Side-chain swaps in a minibinder against a DUF5615 domain-containing protein

Our target was a DUF5615 domain-containing protein from Halobacteria, with this sequence: MEYRILVDENTSPRVAESLRGKGYAAEHVHDVLEEGVDDETIAATAREQGYTVLTHDSDFLDPEKRGSIPVVYYGDDTMDTYEIADRVDELITWIPDPRDLPPVTNLSEWK

We started from this 65-residue minibinder: SSPYVRRLIEKIFALRARLRRVMERGEDEEEARRLFKFIKGLLRQLKAAITGREFEAFLRRLGAA

The predicted pose of the binder on its target:
């Protein structure tokens, strides 16, 4: 199964562009959902469409907000677009099937 | 391949199957996190035990399974 990455509203759309440039299926939330939708709607969409959510929003660390979707999280707000995309690339290279992800993956543990 | 390498590969596949079952049930996030850390550790051990070409081939096999 291939990754489909949904970049949340707190992360630059340029991250989605960079991931697409690496050959990954990646979308920014503002390109696929109405602006202002809540985290529950994002999580439901991700579950239904098979997205892995890339987020800076610590609310997605809460299982009630996230449900069963896999989340890739980064807490370091100094991490630029290239760093985020490079760490996601490393993650996917080592874990090539998104069904093998835990509920939360922290990018601080990659690269 | 060495018995050590075969054992690592078998354990990686067994742990990924177990992780998928835990994720499917959605009831034990701590167990899922532990299993994933074990898988990552075994992948590092495997990378150190085989050539880079062999490791890349293994990752392709892992993604195809």
């Amino acid at each position: 199964m291939e990754y489909r990455i949904l970049v949340d509203e707190n992360t630059s759309p340029r991250v989605a562009e960079s991931l697409r440039g690496k050959g990954y299926a990646a979308e920014h939330v503002h390109d696929v959902l109405e602006e202002g939708v809540d985290d529950e709607t994002i999580a439901a969409t991700a579950r239904e469409q098979g997205y892995t959510v890339l987020t800076h929003d610590s609310d997605f660390l809460d299982p009630e907000k996230r449900g069963s979707i896999p989340v890739v999280y980064y807490g370091d707000d100094t991490m630029d677009t290239y760093e985020i995309a490079d760490r996601v690339d490393e993650l996917i290279t080592w874990i090539p099937d998104p069904r093998d992800l835990p509920p939360v993956t922290n990018l601080s543990e990659w690269k | 391949s060495s018995p050590y390498v075969r054992r690592l590969i078998e354990k990686i596949f067994a742990l990924r199957a177990r992780l998928r079952r835990v994720m499917e049930r959605g009831e034990d996030e701590e167990e899922a996190r532990r299993l994933f850390k074990f898988i990552k550790g075994l992948l590092r051990q495997l990378k150190a035990a085989i050539t880079g070409r062999e490791f890349e081939a293994f990752l392709r096999r892992l993604g195809a399974a």

Nobody measured binding here, so every structure and outcome that follows is a computer prediction.

The first candidate carried M23Y, in the binder's first helix, and the result was a large predicted loss. The methionine had rested against target P102 and P103. With tyrosine there, the binder could no longer be placed reliably on the target. A flexible side chain may fit around those prolines in a way that a broad, rigid ring cannot. The starting design remained the incumbent, meaning the best design so far.

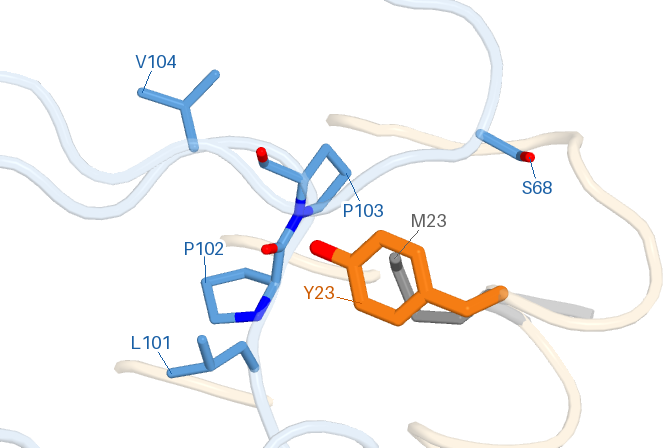
M23Y overlaid on the incumbent's pose near target P102 and P103, with the old side chain gray, the new one orange and target residues blue. Each close-up shows one of several predicted models, with close polar atoms joined by dashes; some don't hold up in repeat predictions, and the text doesn't count them.

Over in the second helix, E29K was computed to be strongly unfavorable. Binder E29 had formed a salt bridge with target R66 while touching P63 and P103. The lysine version gave no trustworthy complex to inspect, but the likely problem was charge: an attraction to R66 would have become a repulsion.

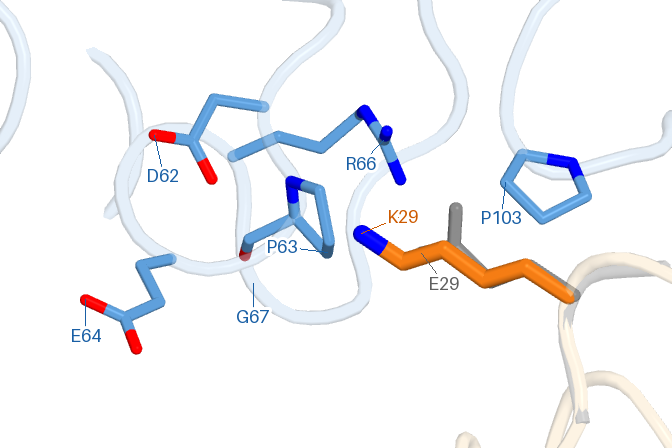
E29K overlaid on the incumbent's pose, with target P63, R66 and P103.

Next came L19P, in the first helix, which was predicted to impair binding severely. The leucine had leaned on target D100, and after the swap the binding mode was uncertain. Remember that proline lacks the backbone hydrogen needed to keep a helix regular. It may have distorted this helix as well as removing the leucine's contact.

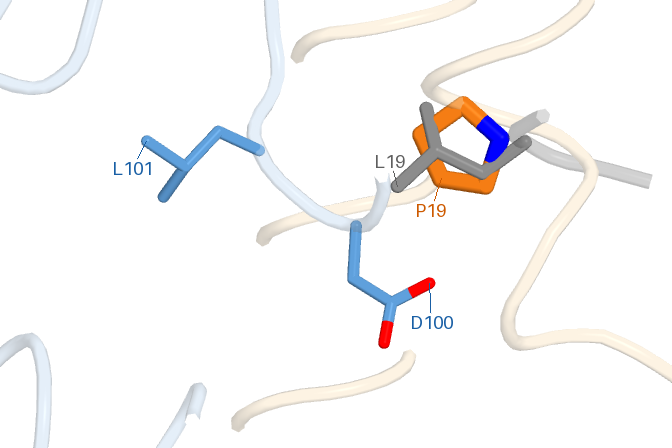
L19P superimposed on the incumbent's pose beside target D100 and L101.

One turn earlier, R16K produced a large predicted loss. Binder R16 had lain against target D100 and formed a salt bridge with it. Lysine kept the positive charge, yet no convincing complex emerged. That suggested charge alone was insufficient, and that arginine's reach or its flat, hydrogen-bonding tip mattered too.

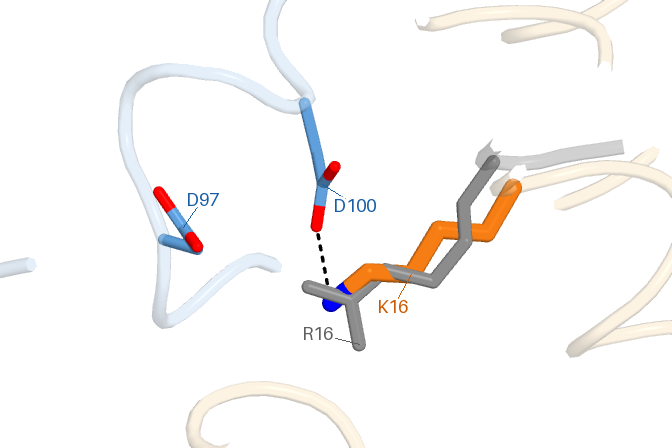
R16K with target D97 and D100.

The swap K40M, in the second helix, gave a predicted gain. The lysine had touched target W110 and donated a hydrogen bond to the backbone of E109. Methionine gave up that bond, kept W110, and reached W94 and I95 as well. Meanwhile, binder F36 lost contact with target L101 and W110. An uncharged side chain apparently suited these hydrophobic surroundings well enough to cover the cost, and this candidate became the incumbent.

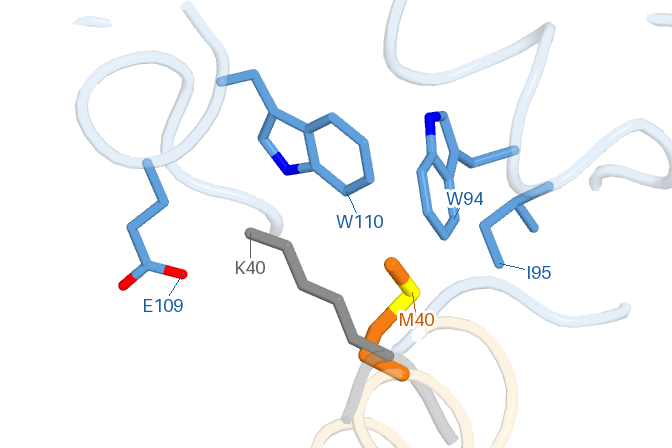
K40M among target W94, I95, E109 and W110.

With M40 carried forward, K47Y was computed to be highly unfavorable. Binder K47, farther along the second helix, had lain against target W94, whereas the tyrosine candidate had no well-defined position on the target. Lysine has a slender hydrocarbon stem that can run along a tryptophan ring, and perhaps the bulkier tyrosine could not use the same space.

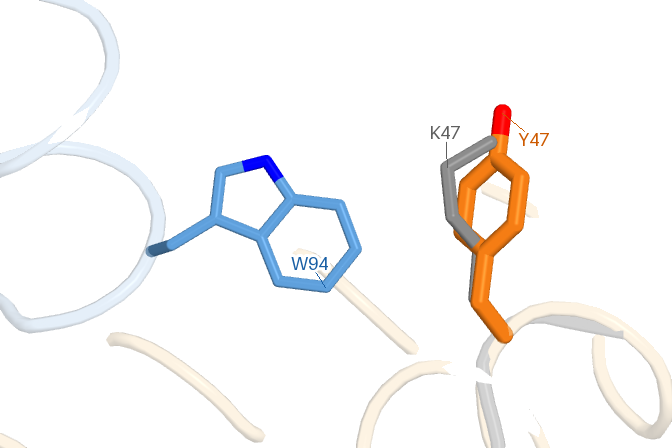
K47Y overlaid on the incumbent's pose next to target W94.

What about A32G, in the same helix? It brought a large predicted loss. The alanine had sat against target P103, while glycine only grazed P102. Even a methyl group can be a useful piece of an interface. Glycine also tends to loosen helices, so poorer packing and a floppier backbone may both have contributed.

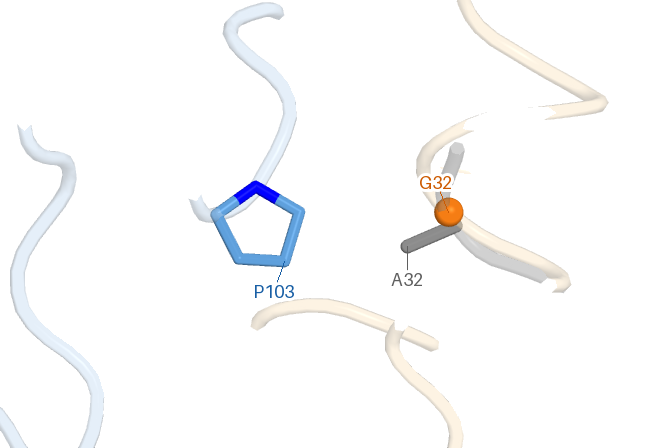
A32G beside target P103.

Near the end of the third helix, G63A was predicted to impair binding. The glycine had only brushed target M1, P96 and D97, and alanine made firmer contact with P96. But binder L62 lost its own contact with that proline, and binder L59 came away from target T93 and W94. The added methyl seemed to win its place at its neighbors' expense.

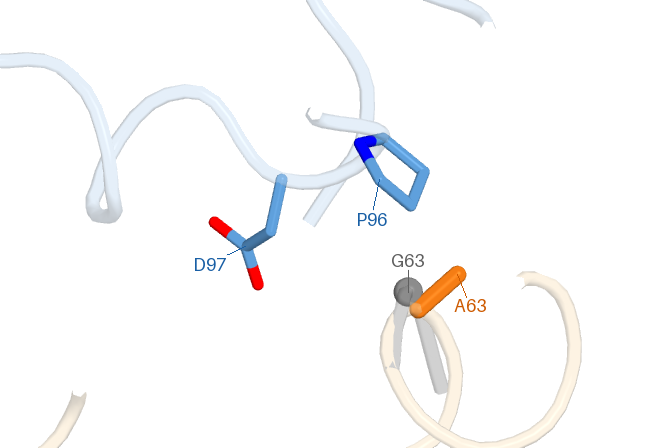
G63A with target P96 and D97.

Back in the second helix, F38E was computed to be favorable. Neither residue made a consistent contact with the target, so the contacts did not explain this result. One possibility is that glutamate suited the binder's own surface, where R34 lay a turn away. The new incumbent carried both K40M and F38E.

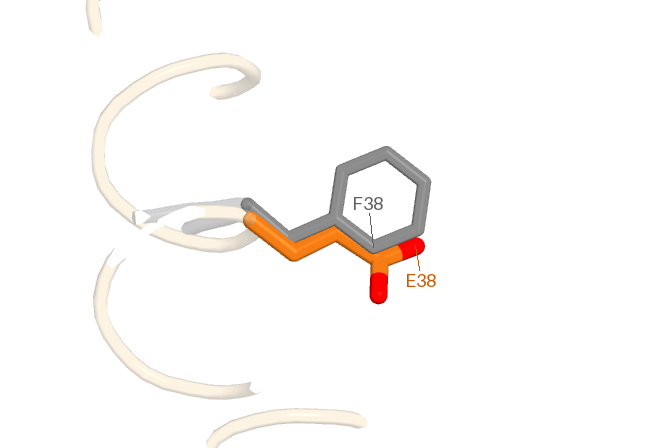
F38E on the binder, with no target residue near enough to be drawn.

A large predicted loss followed from L59Y, in the third helix. The leucine had nestled against target T93 and W94, and with tyrosine the prediction failed to settle on a dependable arrangement. The ring may have been too large or the wrong shape for that spot.

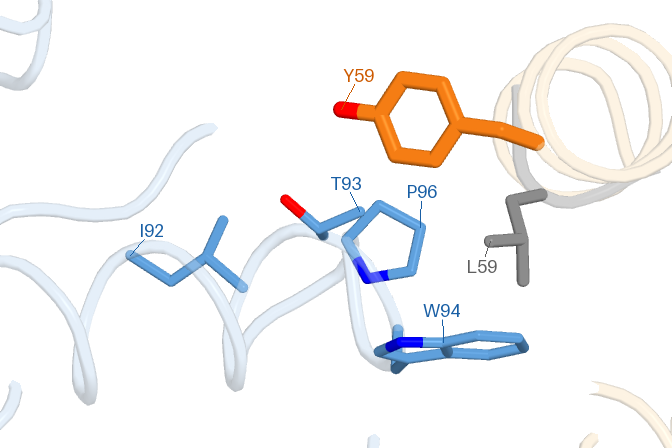
L59Y near target T93, W94 and P96.

We returned to position 16 with R16A, which was predicted to impair binding greatly. In this incumbent, the arginine formed salt bridges with target D97 and D100. Alanine could supply neither the charge nor the reach, and the binder's placement became doubtful. Taken with the lysine result, this pointed to a preference for arginine itself.

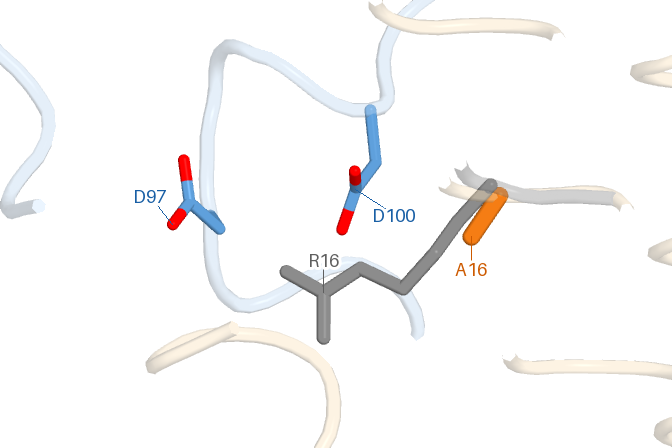
R16A superimposed on the incumbent's pose, with target D97 and D100.

A turn farther on, R20M was computed to be very unfavorable. Binder R20 had also paired with target D97 and D100, though it lay against the like-charged R99. Methionine would have removed that repulsion along with the salt bridges, and it yielded no reliable complex. The attraction to the aspartates probably outweighed the cost of a positive neighbor.

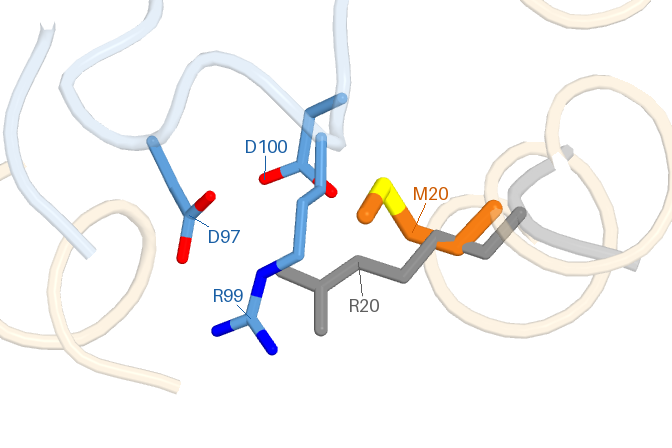
R20M overlaid on the incumbent's pose near target D97, R99 and D100.

The next candidate, L59F, showed a large predicted loss. Phenylalanine kept the leucine's contacts with target T93 and W94 and even added P96, so the contacts alone offered no explanation. Since tyrosine had also fared badly, its hydroxyl was unlikely to be the whole problem. This position seemed to prefer leucine's compact, branched shape to an aromatic ring.

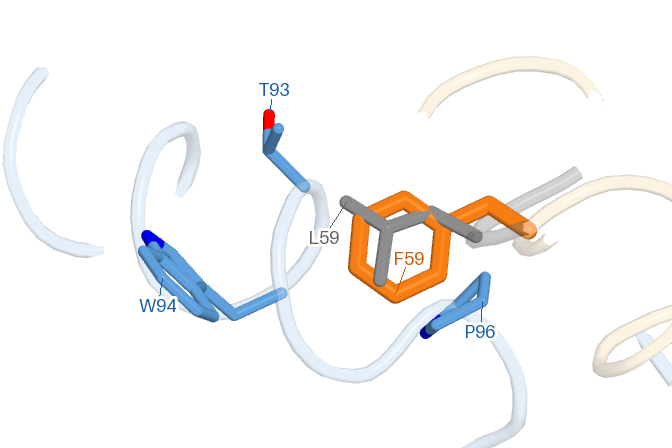
L59F with target T93, W94 and P96.

In the first helix, L19Y was computed to be unfavorable. Tyrosine stayed in contact with target D100 and added a hydrogen bond to its backbone. Elsewhere, however, packing was lost between binder R16 and target D100, binder R20 and target R99, and binder E29 and target P63. The larger side chain may have nudged the partners apart. Leucine had now outperformed both replacements, although tyrosine cost less than proline.

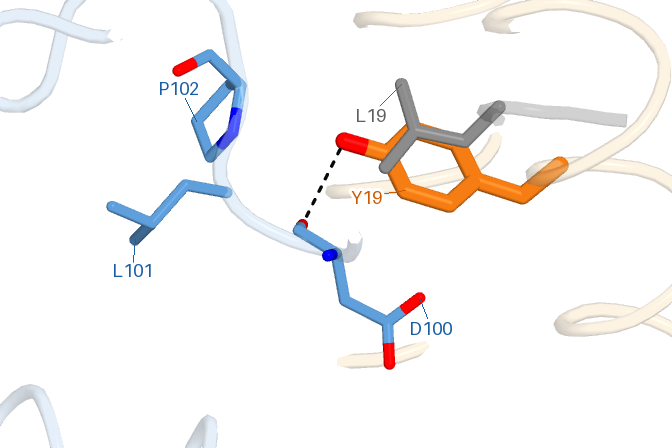
L19Y beside target D100, L101 and P102.

Then came F36L, in the second helix, and binding was predicted to be sharply impaired. The phenylalanine had spanned target I95 and P102, while the leucine candidate could not be positioned with any certainty. Leucine is hydrophobic too, so the likely difference was the length and breadth of the ring.

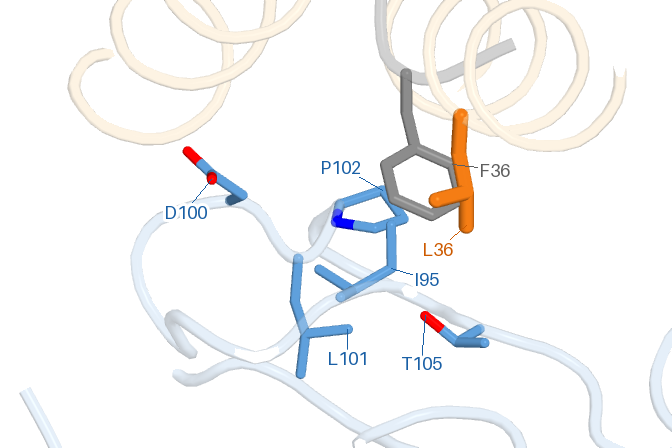
F36L with target I95, L101 and P102.

One turn back along that helix, R33F was predicted to improve binding. The arginine had made no lasting contact with the target, but phenylalanine settled against P102, P103 and V104. Aromatic rings pack well with prolines and valine, so the swap plausibly extended the hydrophobic interface from a previously idle position. This candidate took over as the incumbent.

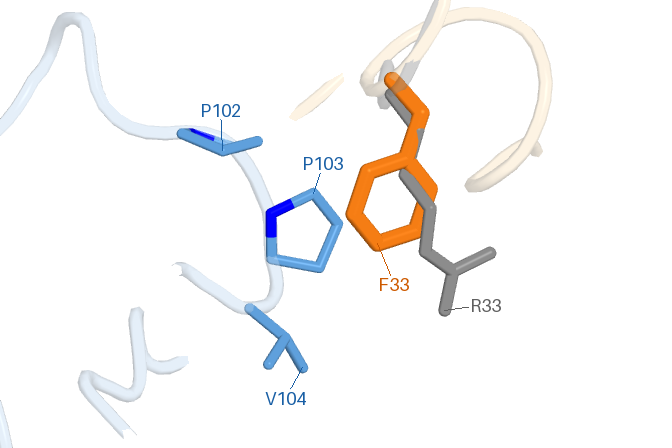
R33F with target P102, P103 and V104.

That candidate was the best of the series. It combined K40M, F38E and R33F, showed a large predicted gain over the start, and had a confidently modelled interface. Its sequence was: SSPYVRRLIEKIFALRARLRRVMERGEDEEEAFRLFKEIMGLLRQLKAAITGREFEAFLRRLGAA

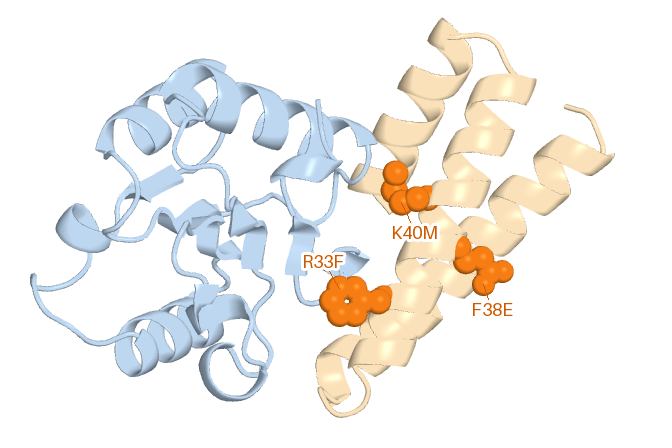
The whole final complex, with the target pale blue, the binder pale orange and the side chains changed by R33F, F38E and K40M as orange spheres.

So what did this target want from a binder? Opposite target D97 and D100, the predictions favored arginines at binder positions 16 and 20, with leucine at 19. Opposite target R66, they favored glutamate at 29. Along the target's P102, P103 and V104, they preferred nonpolar binder side chains of particular sizes: methionine at 23, alanine at 32, and phenylalanine at 33 and 36, the latter also reaching target I95.

Around target W94, the predictions favored methionine at binder position 40, lysine at 47 and leucine at 59. Binder L43, R44 and F55 also touched that tryptophan, and binder L62 met target P96, although none of these was varied. Away from the interface, glutamate was preferred to phenylalanine at binder position 38.

The predictions argued against replacing the arginines at 16 and 20, reversing the charge at 29, or putting proline at 19, glycine at 32 or leucine at 36. They also disfavored the extra bulk tried at 19, 23, 47, 59 and 63. The point to take home is that an added contact did not guarantee a predicted gain. The interface swaps that earned one had replaced a charged side chain with a hydrophobic one facing a hydrophobic part of the target.